# A nanobody against a tea plant repeat protein

The surface covered by this nanobody was mostly helical, with aliphatic and aromatic side chains lying among polar and acidic ones. It belonged to the pentatricopeptide repeat-containing protein At5g16640, mitochondrial-like isoform X1, from *Camellia sinensis*.

The target sequence, possibly a single domain, was: MEIIVLMVTETNKNVFPDVLTFNTLINAFCKEGMAKEAENVLEFMVQRGVGPVVVTYNTLTDGYCLLGHMDRAIEVFHSMVDKGIEPNILCYNILINGYCKNIKIEEKRP

The starting nanobody, 113 residues long, was: DVQLVESGGGLVQPGGSLRLSCAASESIFRFYIMAWYRQGPGEQRELVAVIAGNGGSNYADSVKGRFTISRDNAKNMVYLLMSNLRPEDTAVYYCNRVSATPWGQGTQVTVSS

Here is the predicted structure of the unmutated complex.
Amino acid sequence: MEIIVLMVTETNKNVFPDVLTFNTLINAFCKEGMAKEAENVLEFMVQRGVGPVVVTYNTLTDGYCLLGHMDRAIEVFHSMVDKGIEPNILCYNILINGYCKNIKIEEKRP
Amino acid sequence: DVQLVESGGGLVQPGGSLRLSCAASESIFRFYIMAWYRQGPGEQRELVAVIAGNGGSNYADSVKGRFTISRDNAKNMVYLLMSNLRPEDTAVYYCNRVSATPWGQGTQVTVSS
């Protein structure tokens, strides 16, 4: 059980973790299929005043798309656009292709 | 805080064409993925087509090759050109951001058999 606080008590650098450090952690969780944990990191970085960027939202959106959780992916996307952050072409392509393909497929539940 | 007004519906014969329009009131609408949905009698609302802010689009299999979605970001407009219409295309058509609420009033399309 690793907590985000342990990761934030970093080894060395000039101040608190920056957006790159949080994005690296989010990406690592997403690669392990741990999209909820990655979302928790996003919430934590916002609470600490570290602003997410397009790469942050793309990484999390892609993670939810790969897990077939299209409702969550769209929610993250809308959060980005509501904040006035312009999506890039990768973000758009992931969503329009994944959304159309996934809308007809029932979500698998444990 | 976003207003969506669908228009362009009507009665049309099988094989006919219609162009639906959707007017949006917010300039950041150009960033959203916009979609057309439809709801037939006694049916759940279903996705018809999607269009990204940059113009990339995708379609439900049932309308692919017959419908074309487009947008004009300068005018905050989204369009659906429907060709070769069939009786099963009869529905109320709605425009919205993908998976968003609330819904507009929609525009009725009726394809007479």

Every judgment of binding here came from computation, as did every structure, and nothing was measured. Residues are numbered sequentially along each chain, without an antibody scheme.

At the outset, the binder's CDR1 lay against target residues including H78, V81 and Y92. CDR2 covered target Y92, I96 and C100, while CDR3 and framework residue L47 met target Y99. In each round, a script made substitutions in the best binder so far, which we will call the parent sequence.

## Round 1

I28→Q, I33→H and S99→D together ranked far worse than the starting sequence. In CDR1, I33 had rested against target F77, Y92, L95 and I96, and I28 had grazed target V81. CDR3's S99 had hydrogen-bonded to target Y99. The variant could not be placed reliably. A polar histidine may have suited that hydrophobic patch poorly, but its effect was not isolated.

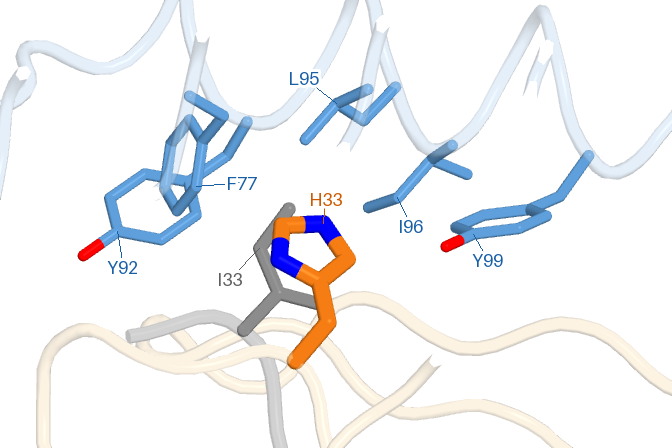
Binder I33→H among target F77, Y92, L95, I96 and Y99, with the old side chain in gray, the new one in orange and target residues in blue. The close-ups each come from a single predicted structure, whose polar contacts are dashed; some don't hold up in repeat predictions, and the text doesn't count them.

## Round 2

With Y32→G in CDR1 and S57→H in CDR2, predicted affinity decreased sharply. Y32 had lain against target H78 and V81 and hydrogen-bonded to target D82, whereas S57 had only brushed target I96. No dependable binding geometry emerged. Glycine has no side chain to replace the ring and hydroxyl, making it the likelier cause.

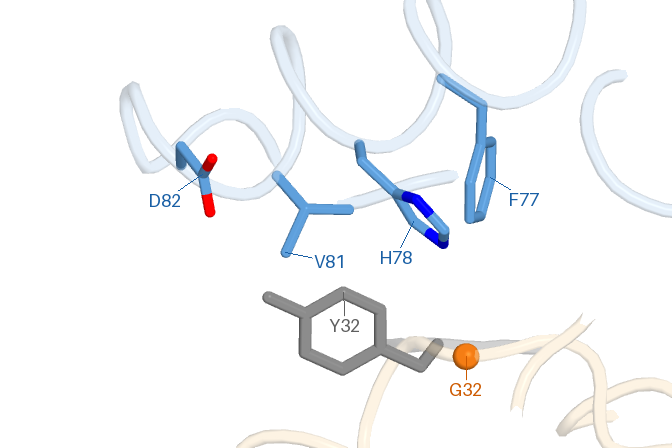
Binder Y32→G beside target F77, H78, V81 and D82.

## Round 3

The combination of Y32→F, V50→E and S57→Y greatly underperformed in silico, and its position on the target was uncertain. Phenylalanine lacked the hydroxyl for bonding to target D82. Glutamate put a charge where CDR2's V50 had met target I96 and C100, and tyrosine added bulk at 57. Any of these could have contributed.

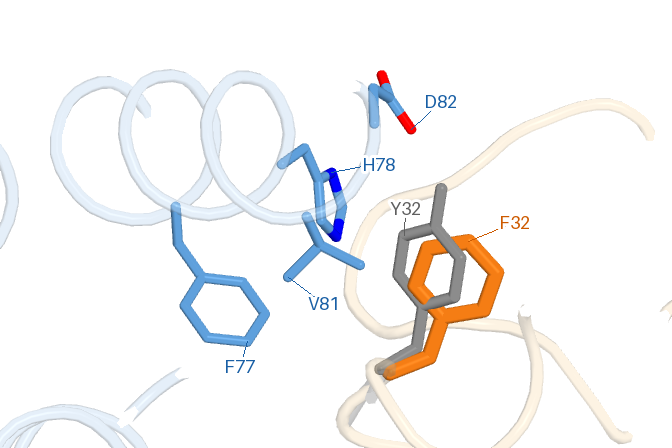
Binder Y32→F, laid onto the parent's pose, near target H78, V81 and D82.

## Round 4

V50→N and G53→T, both in CDR2, were expected to reduce affinity substantially. There was no trustworthy complex to inspect. Asparagine made position 50 polar beside target I96, and threonine added a branched side chain where glycine had skimmed target Y92, so either polarity or crowding may have mattered. The starting design remained the parent sequence.

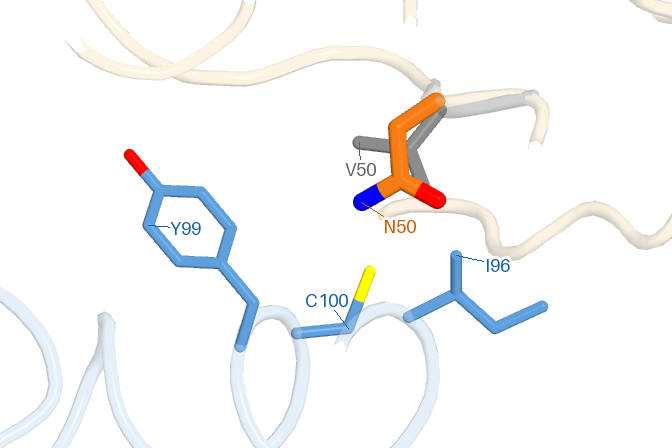
Binder V50→N, superimposed on the parent's pose, with target I96, Y99 and C100.

## Round 5

After G56→D and N58→A in CDR2, predicted affinity increased, and this variant became the parent sequence. N58 had hydrogen-bonded to target N97 and leaned on target C100; alanine only grazed target I96 and C100. D56 lightly touched target N93 as well as I96, which glycine had already brushed. Binder I33 and V50 also lost packing against target I96. With so much contact lost, the interface did not explain the gain.

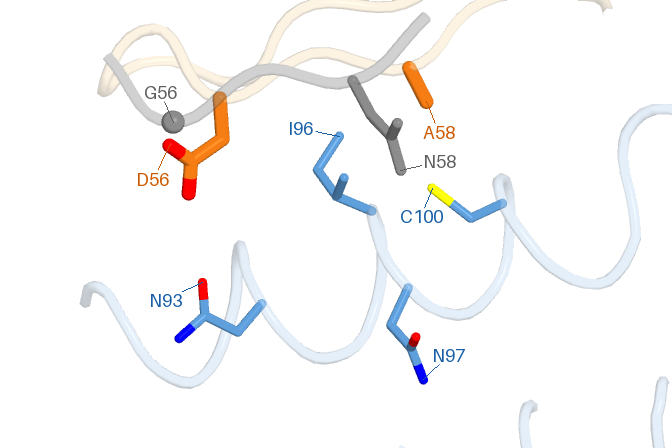
Binder N58→A and G56→D near target N93, I96, N97 and C100.

## Round 6

Pairing I28→V with Y32→G gave a design that ranked far worse. In the parent sequence, both CDR1 residues had pressed against target V81, and Y32 had also engaged target H78 and D82. Neither replacement kept a consistent contact, suggesting that the shortened residues could no longer reach this helix.

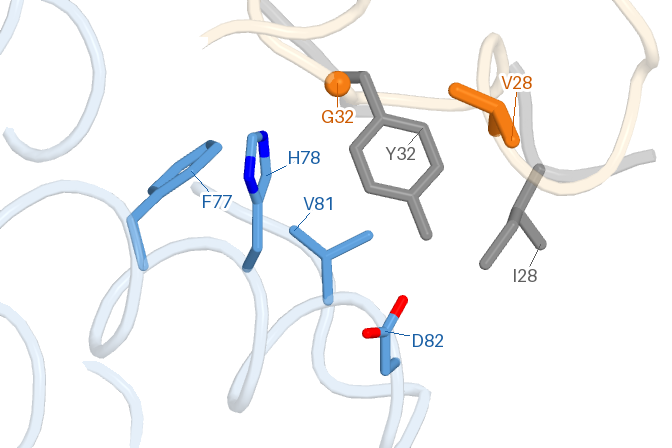
Binder Y32→G and I28→V facing target F77, H78, V81 and D82.

## Round 7

Y32→A with T101→F brought a large decrease in predicted affinity. Alanine kept only a glancing touch on target H78, and CDR3 position 101 made no lasting contact before or after. The nanobody shifted: its L47 and A58 met target I105, and its Y59 formed a backbone hydrogen bond with target E106. These additions apparently could not make up for the missing tyrosine.

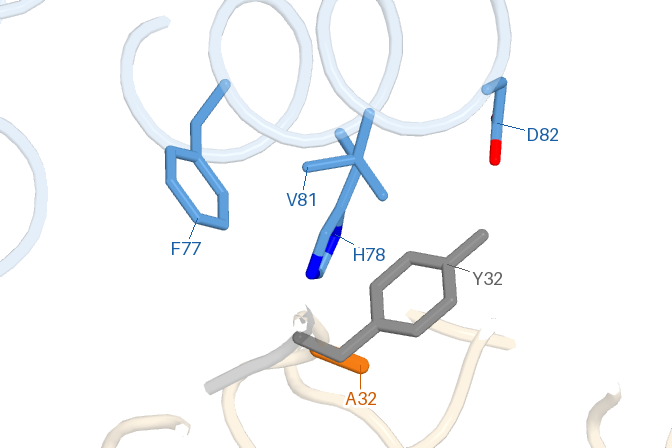
Binder Y32→A alongside target F77, H78, V81 and D82.

## Round 8

Y32→R, A52→S and V98→P outperformed the parent sequence in silico, and all were carried forward. Arginine gave up packing against target H78 but still reached target V81 and formed a salt bridge with target D82. Its long chain and charged tip plausibly suited a hydrophobic residue next to an acid.

In CDR2, S52 kept alanine's contacts with target Y92 and I96, and in CDR3, P98 kept valine's with target I74 and Y99. Binder I33 gained packing against target I74, as did D56 against target I96. No single substitution could be credited.

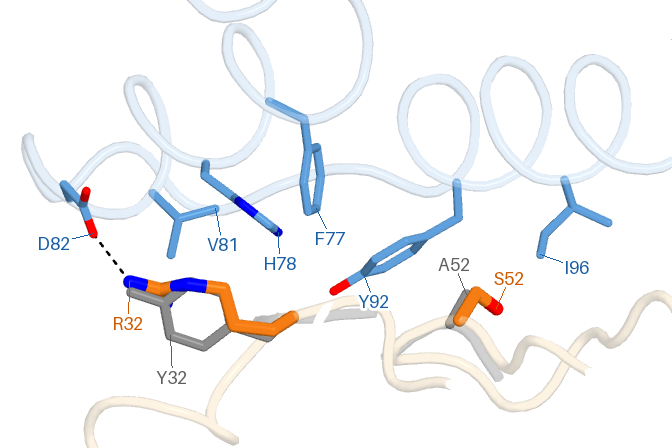
Binder Y32→R and A52→S with target H78, V81, D82, Y92 and I96.

## Round 9

I33→W and S57→R were expected to reduce affinity greatly. I33 had been nestled against target I74 and L95, while S57 had lain at the fringe near target I96. The variant had no reliable placement. Tryptophan may have been too large for the space, though the added arginine could also have interfered.

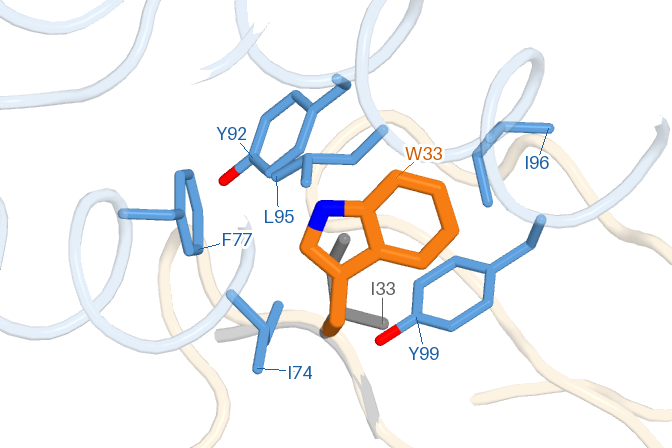
Binder I33→W, overlaid on the parent's pose, among target I74, F77, Y92 and L95.

## Round 10

The variant carrying R32→G, S57→N and R97→L ranked far worse. Glycine lost the salt bridge to target D82 and made only faint contacts. In CDR3, leucine lost R97's packing against target H78, and N57 had no steady partner. The binder moved, and its F31 lost packing against target V81, E86 and P87, consistent with a loosened CDR1.

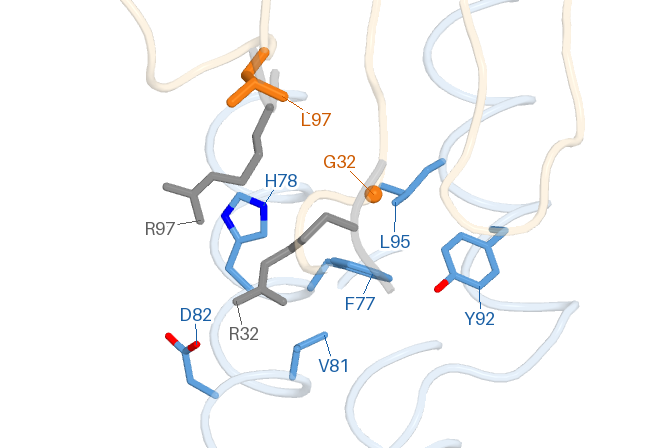
Binder R32→G and R97→L near target F77, H78, V81, D82 and Y92.

## Round 11

Y59→V and R97→M left predicted affinity about the same, so the parent sequence stayed. Methionine lay against target H78 as arginine had, suggesting that this contact did not need a charge. CDR2 position 59 lost only a marginal touch on target I103. Elsewhere, binder R32 gained hydrogen bonding to target H78, while P98 lost packing against target Y99.

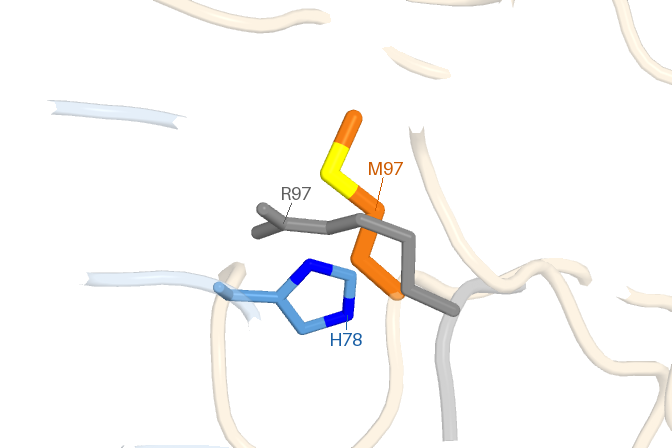
Binder R97→M next to target H78.

## Round 12

With R30→G and G53→W, the design underperformed badly in silico. CDR1's R30 had merely skimmed target V81, as G53 had target Y92. No dependable complex was obtained, and those light contacts offered little explanation. Crowding by tryptophan or a more flexible CDR1 were both possible.

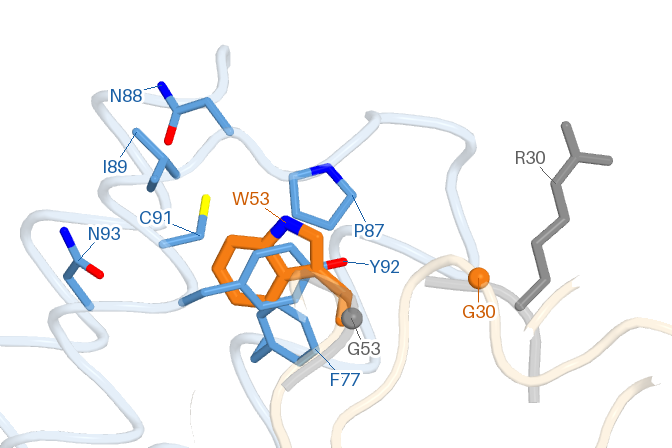
Binder G53→W and R30→G, laid onto the parent's pose, near target P87, I89, Y92 and N93.

## Round 13

R32→I, I33→W and V50→M decreased predicted affinity steeply. Tryptophan spread across target I74, F77, Y92, L95 and I96, and methionine reached target I105 in addition to Y99. However, I32 met target H78 without replacing the salt bridge to target D82. The nanobody also shifted, and its L47 left target Y99 and I103. Broader contact at one position may have come at the expense of the overall fit.

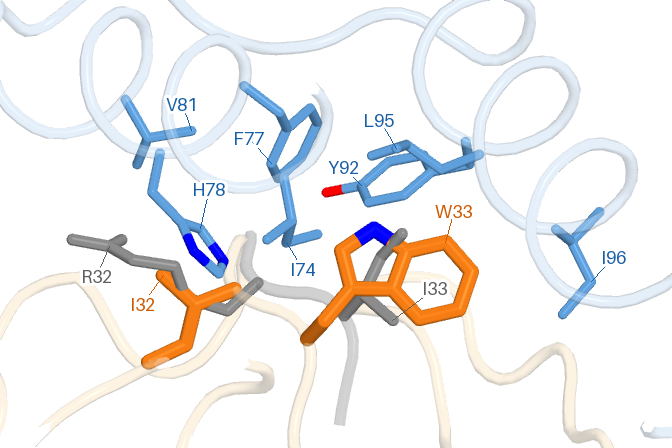
Binder I33→W and R32→I amid target I74, F77, H78, Y92, L95 and I96.

## Round 14

R32→Y and G53→P were expected to enhance affinity, and both entered the parent sequence. The restored tyrosine again covered target H78 and V81 and hydrogen-bonded to target D82. Proline turned glycine's light touch on target Y92 into packing, although binder N54 lost its own packing there. Proline sits well against aromatic rings and restricts the backbone, which may have helped, but it was not tested alone.

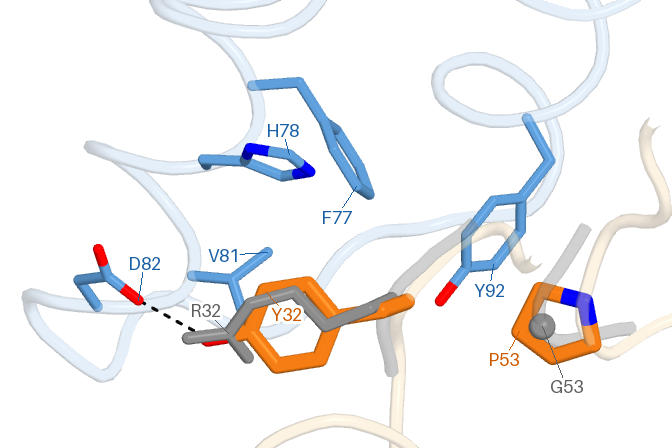
Binder R32→Y and G53→P with target H78, V81, D82 and Y92.

## Round 15

D56→S together with A58→N ranked far worse. Serine still met target I96. Asparagine kept contact with target C100 and hydrogen-bonded to the backbone of target I96, but lost alanine's packing against target Y99. Losing that packing, burying an amide or removing the charge at 56 might have outweighed the new bond; the contacts did not settle which.

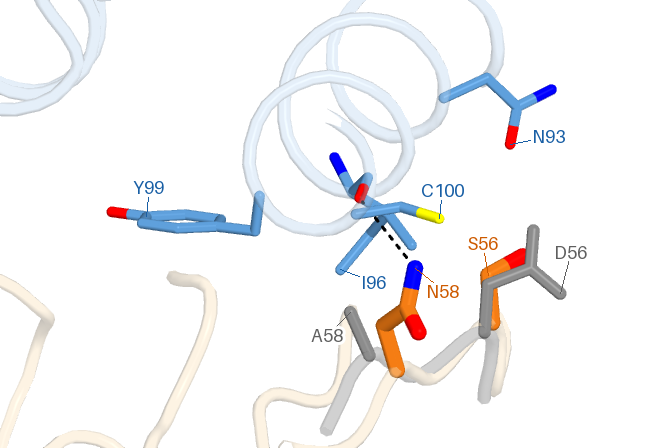
Binder A58→N and D56→S beside target N93, I96, Y99 and C100.

## Round 16

When S52→A and P53→G restored the starting residues, predicted affinity decreased markedly. Alanine lay against target Y92 and I96 just as serine had, but glycine hardly reached target Y92. Renewed packing by binder I33 and N54 did not compensate. Taken with round 14, this pointed toward a useful proline, without excluding a role for serine.

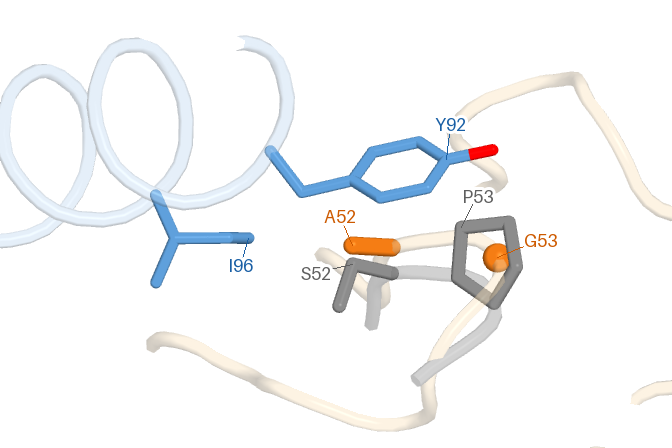
Binder S52→A and P53→G against target Y92 and I96.

## Round 17

F31→L and S57→N performed about level with the parent sequence in silico and were not kept. Leucine preserved the packing against target E86 and P87 and the backbone hydrogen bond to target Y92, and also reached target V81. N57 stayed peripheral, while binder R30 gained a salt bridge with target E86. An aromatic ring therefore seemed dispensable at 31.

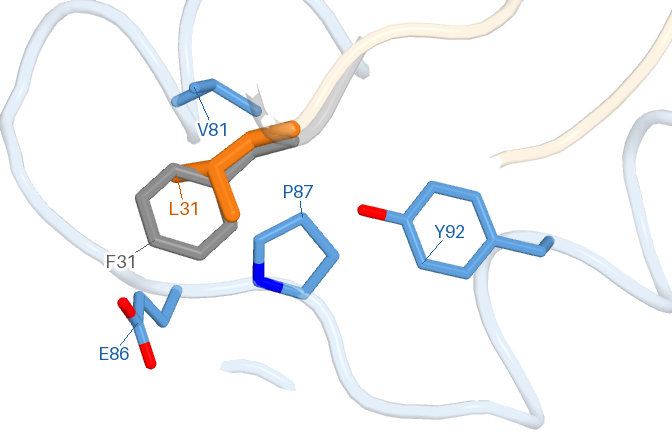
Binder F31→L with target V81, E86, P87 and Y92.

## Round 18

S57→T and Y59→M made little difference to predicted affinity, and the parent sequence was retained. Before and after, position 57 only brushed target I96 and C100, and position 59 only brushed target I103. Both appeared to be tolerant sites on the rim.

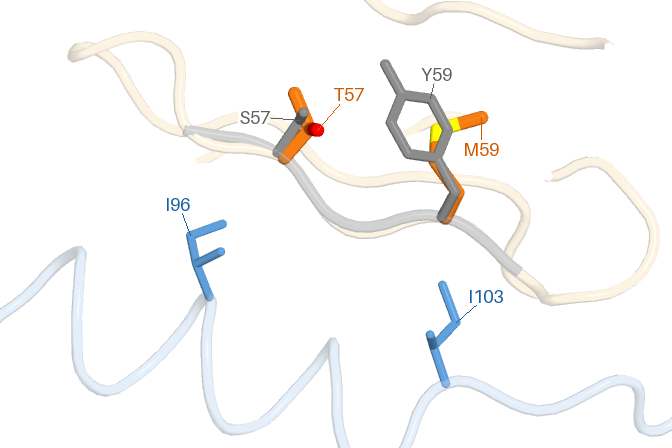
Binder S57→T and Y59→M near target I96 and I103.

## The best design and what the target wanted

The best design came from round 14. It carried A52→S, G53→P, G56→D, N58→A and V98→P, ranked far better than the start, and had a confidently predicted interface.

Its sequence was: DVQLVESGGGLVQPGGSLRLSCAASESIFRFYIMAWYRQGPGEQRELVAVISPNGDSAYADSVKGRFTISRDNAKNMVYLLMSNLRPEDTAVYYCNRPSATPWGQGTQVTVSS

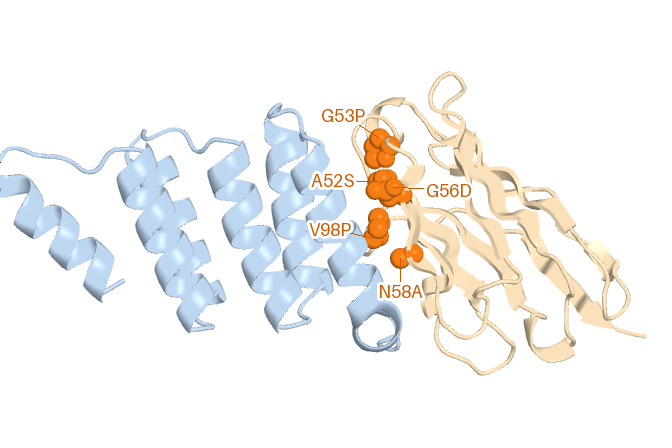
The whole final complex, with the target in pale blue, the binder in pale orange and side chains that differ from the start as orange spheres.

In CDR1, the predictions favored a hydrophobic residue at 31, either phenylalanine or leucine, against target E86 and P87. Position 32 did best with a long side chain ending in a polar group, tyrosine or arginine, that covered target V81 and bonded to target D82. Isoleucine remained the preferred residue at 33, against target Y92 and L95.

In CDR2, they favored compact side chains: S52 and P53 at target Y92, D56 at target I96, and V50 and A58 at target Y99. Framework L47 and CDR3's P98 added nonpolar packing around that same tyrosine, while binder S99 ended up hydrogen-bonded to target D71. Binder positions 57 and 59 tolerated some variation.

The designs with much lower predicted affinity included those with glycine or alanine at binder position 32, histidine or tryptophan at 33, a polar residue at 50, or threonine or tryptophan at 53. Since substitutions always came in groups, each of these warnings is an inference. Overall, the predictions favored a close fit in the existing orientation, and every variant seen to shift on the target ranked far worse, even when it gained new contacts.